# Substitutions in a minibinder against a cupin domain

The target was a cupin type-2 domain-containing protein from unclassified Candidatus Latescibacteria.

Target sequence: MRTEGLEANVHLTHIVHSKLHNHKRSAEIYYIVEGSGKIVLGDRTFGICTGSLIYIPKEVPHRGYGDFKALIVCIPRVDSQDEFVVEEAQRE

Starting binder: SFRRIARRFLEAAERMVRRFPDGAPLILDPDGGVYVLPYRPSRAERRRMVRVARQIARAAERDDRFQ

A model of the two together, with the target as the first chain:
Amino acid sequence: MRTEGLEANVHLTHIVHSKLHNHKRSAEIYYIVEGSGKIVLGDRTFGICTGSLIYIPKEVPHRGYGDFKALIVCIPRVDSQDEFVVEEAQRE
Amino acid sequence: SFRRIARRFLEAAERMVRRFPDGAPLILDPDGGVYVLPYRPSRAERRRMVRVARQIARAAERDDRFQ
């Protein structure tokens, strides 16, 4: 749900796999509402479950996978143009 | 419901700030929550997080159409 006038973008999202990406200007917060999985932050991977609160600073690449629903909050608000996919081409 | 989700998020954010005034490492919460904060947010960033969580919770409460 988006509400106008907030300092943040707010999404409620079901994640099985997401692309590795970062934001240049905004931090992002995941709050896990149900389910479980993993979150990749930079080169580290952490287990997450219902109730987990995750803070992701600006410019940190991140990706989630598993089977979970998260409240995702970007602070300050971002346009879709501030999301950058991080490629793993050198792994070929 | 979204109202309940917003309240639980606010409670988690407030608990994190209270327990870790200088920033937080990764910590398992005995109440079943997990704080995954490998990077230390600044004091200003923590205040903004809580302020935004409050804004979200109030927006959910203000709309009489929420269940």
């Amino acid at each position: 749900m988006r509400t106008e006038g907030l300092e943040a973008n707010v999404h409620l999202t079901h994640i099985v796999h997401s692309k590795l990406h970062n934001h240049k200007r905004s931090a992002e917060i995941y709050y896990i509402v149900e389910g479980s999985g993993k979150i990749v932050l930079g080169d580290r991977t952490f287990g997450i479950c219902t109730g987990s609160l995750i803070y992701i600073p600006k410019e940190v690449p991140h990706r989630g996978y598993g089977d979970f629903k998260a409240l995702i909050v970007c602070i300050p608000r971002v346009d879709s143009q501030d999301e950058f996919v991080v490629e793993e081409a050198q792994r070929e | 419901s979204f109202r309940r989700i917003a309240r639980r998020f606010l409670e988690a954010a407030e608990r994190m700030v209270r327990r870790f005034p200088d920033g937080a490492p990764l910590i398992l919460d005995p109440d079943g929550g997990v704080y995954v904060l490998p990077y230390r947010p600044s004091r200003a960033e923590r205040r903004r997080m809580v302020r935004v969580a409050r804004q979200i919770a109030r927006a959910a409460e203000r709309d009489d159409r929420f269940q």

All structures and binding effects described here were computed, and none was measured.

## Alanine 24 to lysine and valine 36 to serine

This mutant ranked level with the starting binder, which remained the current lead. Binder position 24 made no lasting contact in either form. Val36 had packed against target Phe46 and Ile54 and formed backbone hydrogen bonds with target Leu53 and Tyr55, whereas serine only grazed target Arg44. The pose shifted and binder Ile27, Leu28 and Pro30 made new contacts, perhaps compensating.

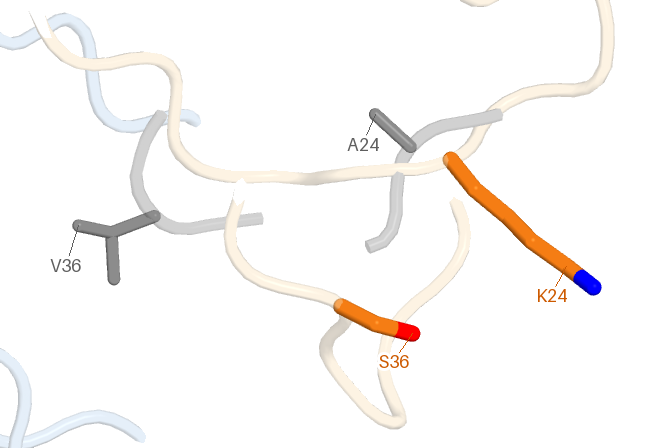
Valine 36 to serine and alanine 24 to lysine, with old side chains gray and new ones orange; target residues, blue elsewhere, are too distant to appear. Each close-up shows one of several predicted models, with close polar atoms joined by dashes; the description keeps to bonds found in a majority of the models.

## Phenylalanine 2 to tyrosine and leucine 37 to phenylalanine

Predicted affinity was essentially unchanged. In the binder's first helix, Tyr2 kept target Met1 and exchanged target Leu71 for Leu12, one hydrophobic partner for another. Loop position 37 lost only a marginal contact with target Tyr55.

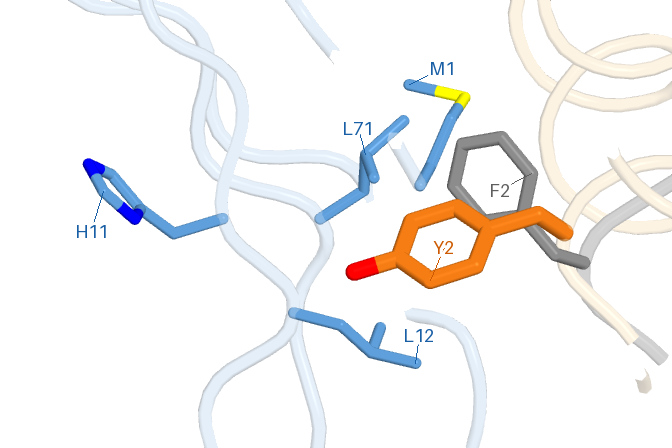
Phenylalanine 2 to tyrosine, with target Met1, His11, Leu12 and Leu71.

## Phenylalanine 9 to tyrosine and alanine 12 to leucine

The pair was computed to be neutral. Binder Tyr9 covered the same largely hydrophobic strand surface as phenylalanine: target Ile29, Tyr31, Leu53, Leu71 and Val73. Binder Leu12, like alanine, rested on target Tyr31, so its extra bulk found no new partner.

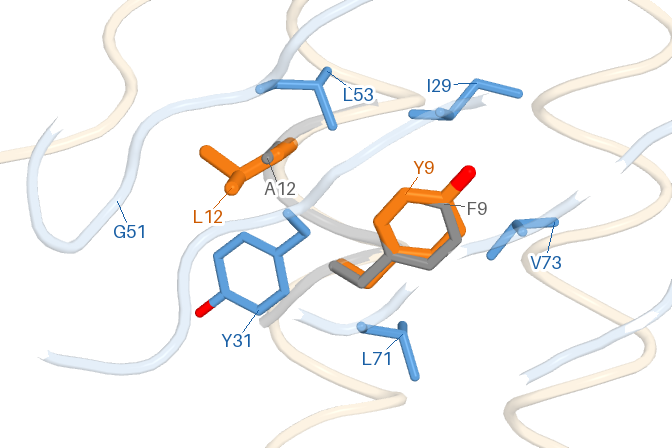
Phenylalanine 9 to tyrosine and alanine 12 to leucine, with target Ile29, Tyr31, Leu53, Leu71 and Val73.

## Arginine 8 to leucine and alanine 13 to arginine

This mutant ranked far lower and could not be placed reliably on the target. In the first helix, Arg8 had lain against target Tyr31, and Ala13 had grazed target Leu53. A long, charged residue may fit poorly beside that leucine, but neither substitution was isolated.

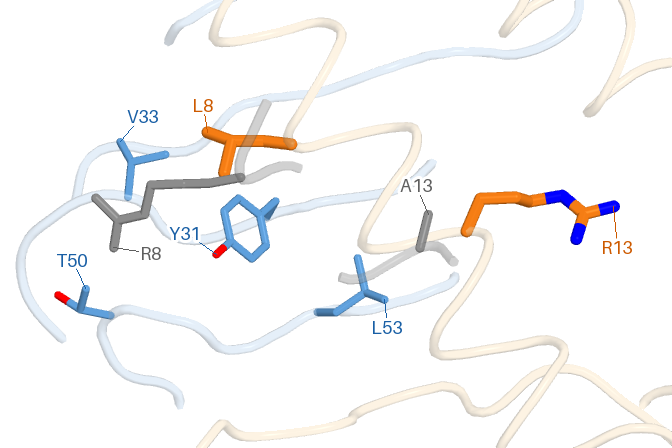
Arginine 8 to leucine and alanine 13 to arginine, with target Tyr31, Val33, Thr50 and Leu53.

## Alanine 59 to arginine and phenylalanine 66 to tryptophan

The modelled interface held steady. Both larger side chains, near the binder's C-terminus, reached target Leu6, and Trp66 retained target Met1. Binder Leu26 meanwhile lost target Phe46, possibly offsetting the added packing.

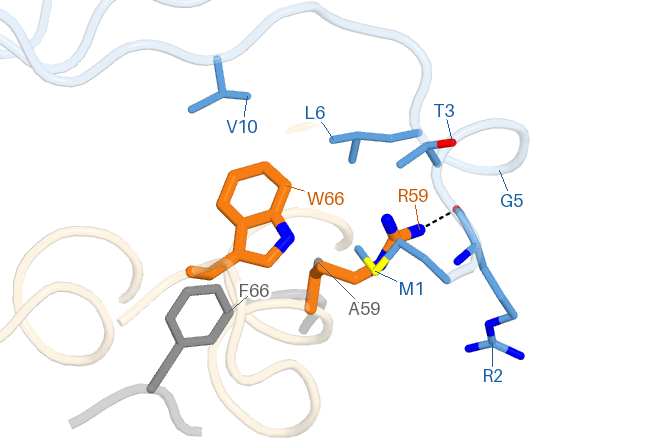
Alanine 59 to arginine and phenylalanine 66 to tryptophan, with target Met1, Arg2, Thr3 and Leu6.

## Phenylalanine 2 to methionine and valine 34 to asparagine

The ranking hardly moved. Binder Met2 kept target Met1 but lost target Leu71. In the loop, Asn34 gave up packing against target Ser52 while preserving the hydrogen bond to target Leu53, which involved only backbone atoms.

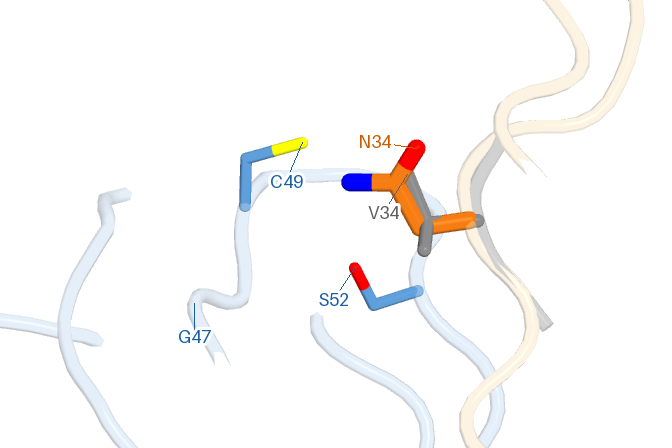
Valine 34 to asparagine, with target Gly47, Cys49 and Ser52.

## Arginine 8 to glycine and valine 34 to isoleucine

Predicted affinity stayed about the same. Binder Ile34 also kept the backbone bond to target Leu53, and Gly8 nearly lost contact with target Tyr31. Arg8 thus appeared dispensable, casting suspicion on Arg13 in the earlier mutant without clearing Leu8.

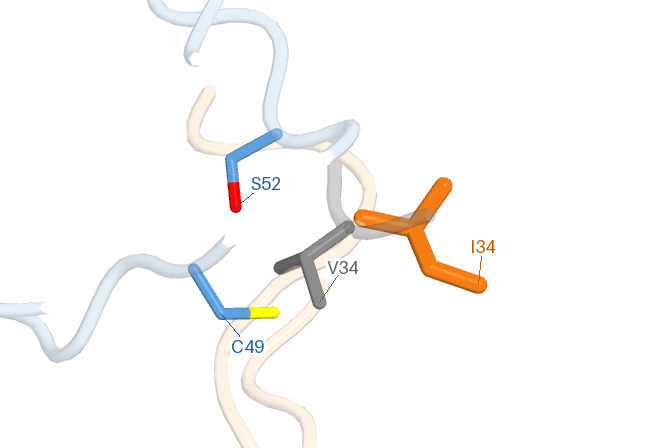
Valine 34 to isoleucine, with target Cys49 and Ser52.

## Glycine 33 to arginine and valine 36 to glutamate

These substitutions had no clear computed effect. Binder position 33 stayed off the target, and Glu36, like serine, abandoned valine's packing and backbone bonds. The pose shifted again, with binder Leu26 now bonding to the backbone of target Tyr55, suggesting that the loop had an alternative way to bind.

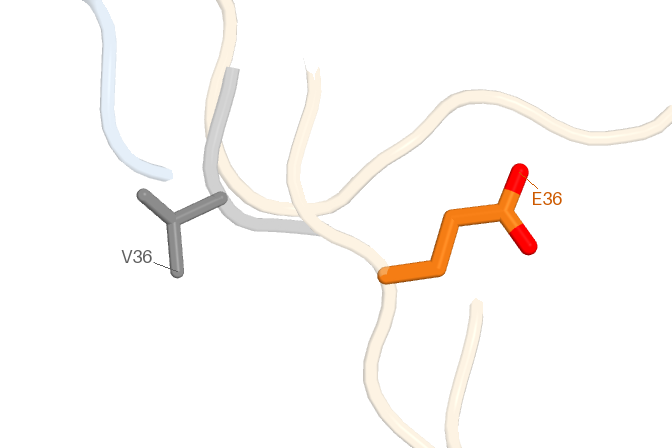
Valine 36 to glutamate, with no target residue near enough to draw.

## Valine 34 to serine and isoleucine 56 to tryptophan

Predicted affinity decreased. Binder Ser34 kept its backbone bond and added a hydrogen bond to target Ser52. In the second helix, Ile56 had packed against target Val10 and Val73; tryptophan lost the latter and spread toward target Met1, Leu6 and Leu71. Binder Gln55 also lost its bond to target Glu7. Since position 34 had tolerated other residues, the bulky indole was the likelier cause.

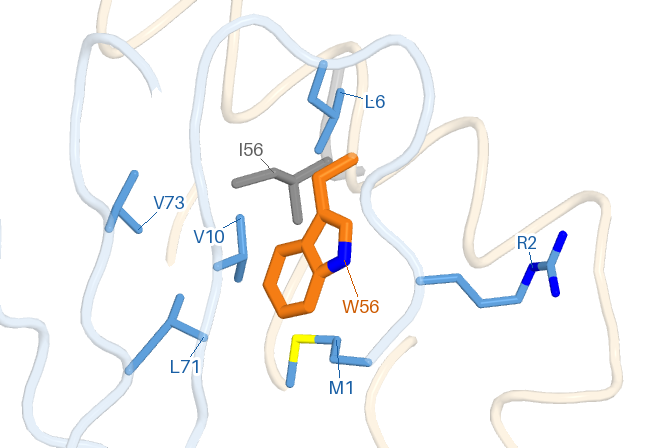
Isoleucine 56 to tryptophan, with target Met1, Leu6, Val10, Leu71 and Val73.

## Aspartate 29 to leucine and proline 41 to valine

The modelled interface improved, and this mutant became the current lead. Binder Leu29 brushed target Gly47 and Ser52, where aspartate had made no lasting contact, and Val41 added target Pro57 to proline's contact with target Tyr55. The pose shifted, leaving binder Leu26 and Leu28, in place of Val36 and Val34, bonded to the target backbone. Similar shifts had been neutral, so the added nonpolar contact or the removed charge may have supplied the gain.

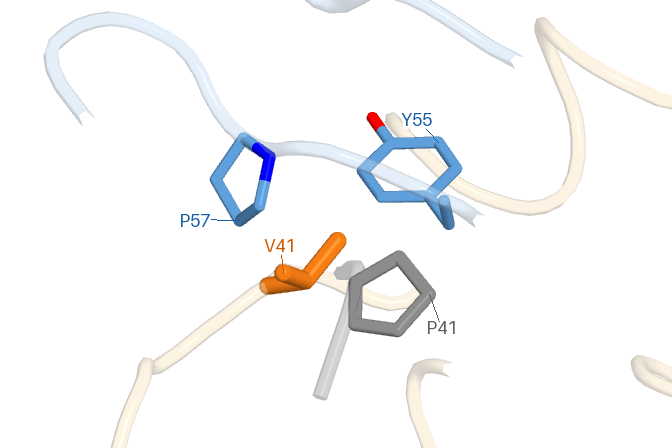
Proline 41 to valine, with target Tyr55 and Pro57.

## Leucine 28 to valine and arginine 48 to tyrosine

This mutant ranked lower than the current lead. Binder Val28 kept the backbone bond to target Leu53. Tyr48 retained target Ile75 and reached target Glu7, while binder Val52 lost target Glu7 and Ala8. A rigid, neutral ring may suit this acidic neighborhood less than arginine, although the shorter loop residue could also have contributed.

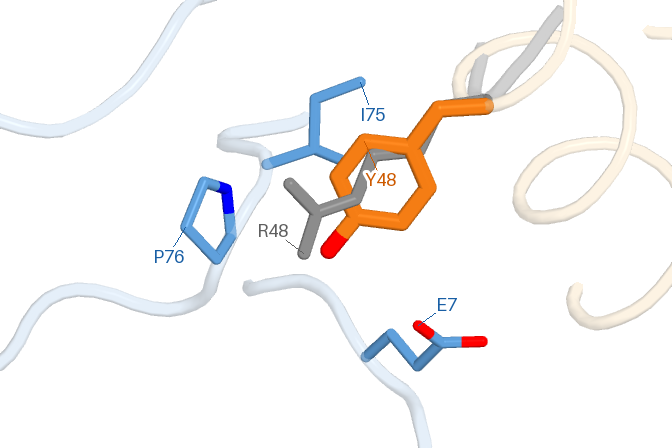
Arginine 48 to tyrosine, with target Glu7, Ile75 and Pro76.

## Alanine 12 to tyrosine and valine 41 to glycine

The combination was computed to be unfavorable. Binder Tyr12 kept alanine's partners, target Tyr31 and Leu53, but Gly41 lost both target Tyr55 and Pro57. That loss, with glycine's flexibility, was a plausible cause, though crowding by tyrosine was not excluded.

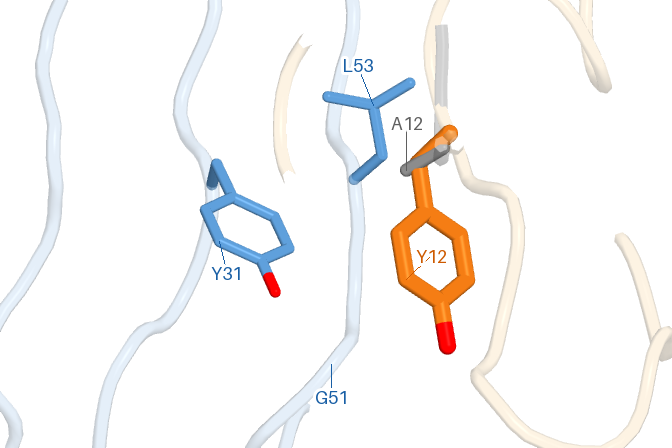
Alanine 12 to tyrosine, with target Tyr31, Gly51 and Leu53.

## Isoleucine 27 to threonine and tyrosine 39 to glutamate

The modelled interface deteriorated. Binder Ile27 had covered target Leu41, Phe46 and Ile54, and the smaller, polar threonine held none of them. Glu39 kept target Pro57 but lost target Val60. Both loop substitutions removed hydrophobic packing, which probably explained the decline.

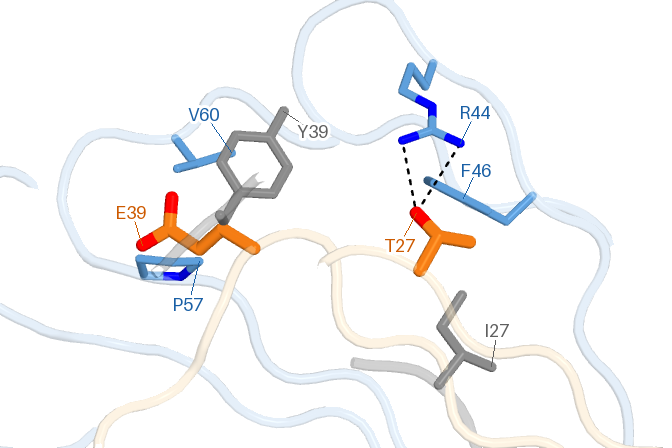
Isoleucine 27 to threonine and tyrosine 39 to glutamate, with target Arg44, Phe46, Pro57 and Val60.

## Valine 36 to proline and arginine 46 to leucine

Predicted affinity increased, making this mutant the current lead. Binder Val36 had only grazed target Arg44 in the shifted pose, whereas the backbone of Pro36 hydrogen-bonded to it. Position 46, in the second helix, stayed off the target. Binder Tyr35 gained a bond to the backbone of target Gly47, and Arg48 one to target Tyr55. Proline may have steadied the loop, but an indirect effect of leucine remained possible.

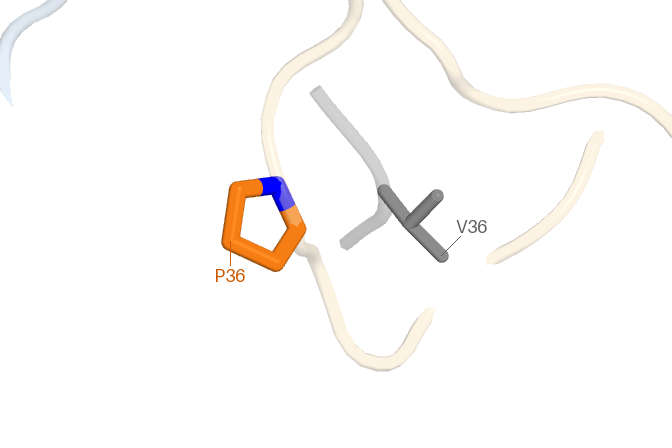
Valine 36 to proline, with no target residue near enough to draw.

## Leucine 26 to phenylalanine and proline 30 to lysine

This mutant ranked far lower than the current lead. Binder Phe26 lost leucine's backbone bond to target Tyr55 and its packing against target Pro57. Pro30 had sat against target Cys49, Gly51 and Ser52, whereas lysine reached Thr50 and Gly51. Binder Tyr35 also lost its bond to target Gly47. Together, the substitutions appeared to loosen the loop's hold on the target strand.

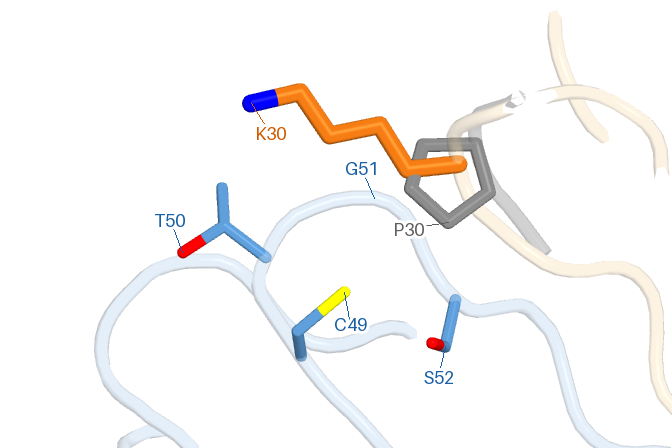
Proline 30 to lysine, with target Cys49, Thr50, Gly51 and Ser52.

## Phenylalanine 9 to tyrosine and glutamate 45 to glutamine

The pair proved neutral in the computation. Binder Tyr9 again reproduced phenylalanine's contacts, and Gln45 packed against target Tyr55 as glutamate had, suggesting that the charge was unnecessary. Binder Arg48 traded its bond to that tyrosine for a salt bridge with target Glu7.

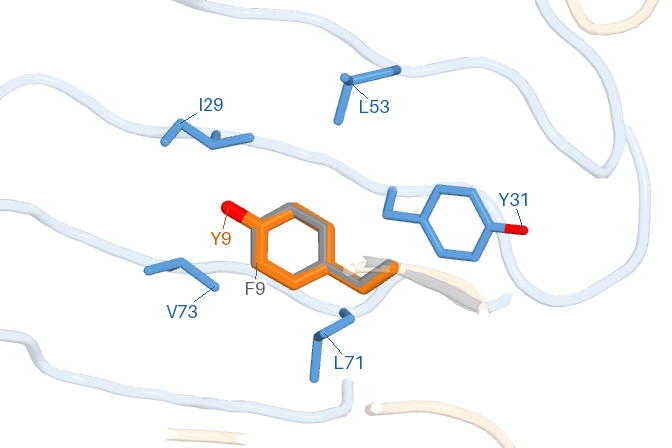
Phenylalanine 9 to tyrosine, with target Ile29, Tyr31, Leu53, Leu71 and Val73.

## Alanine 12 to methionine and leucine 37 to glutamate

This mutant ranked alongside the current lead, which was retained. Binder Met12 kept target Tyr31 and Leu53. Glu37 lost leucine's packing against target Arg44 and Phe46 and formed no salt bridge with the arginine; the contacts did not explain why this cost so little.

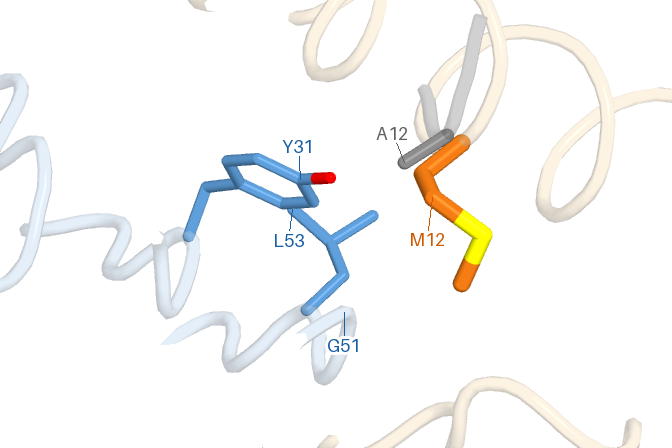
Alanine 12 to methionine, with target Tyr31, Gly51 and Leu53.

## The final design and the target's preferences

The best design carried aspartate 29 to leucine, valine 36 to proline, proline 41 to valine and arginine 46 to leucine. It ranked far higher than the starting binder, with a confidently predicted interface.

Final binder: SFRRIARRFLEAAERMVRRFPDGAPLILLPDGGVYPLPYRVSRAELRRMVRVARQIARAAERDDRFQ

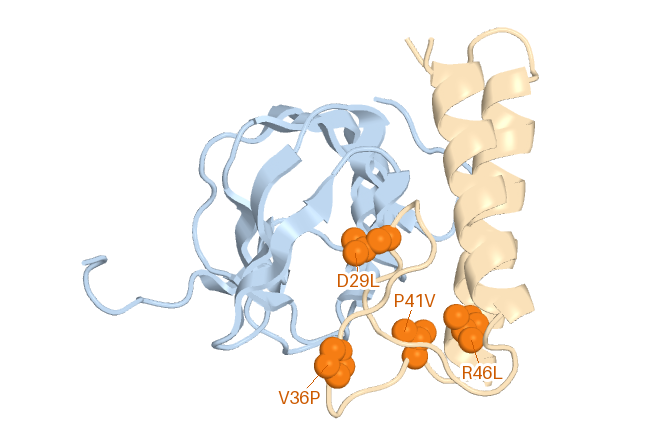
The final complex, with the target pale blue, the binder pale orange and substituted side chains as orange spheres.

The predictions favored hydrophobic coverage of the target's strands. Binder position 9 lay at the center, where either phenylalanine or tyrosine served, supported by Ile5 and a compact aliphatic residue at 56 against target Val10 and Val73. In the loop, they favored Leu26 and Leu28 bonding to the backbone of target Tyr55 and Leu53, a hydrophobic residue at 27 over target Phe46, and proline at 30 and 36. Around target Tyr55 and Glu7, the preferred binder offered a small nonpolar residue at 41, with Arg48, Arg51 and Gln55 as polar partners. Binder positions 2, 34 and 37 appeared tolerant.

Because substitutions came in pairs, the warnings were provisional. The predictions disfavored large aromatics at binder positions 26, 48 and 56, polar replacements at 27, 30 and 39, glycine at 41, and arginine at 13 combined with leucine at 8.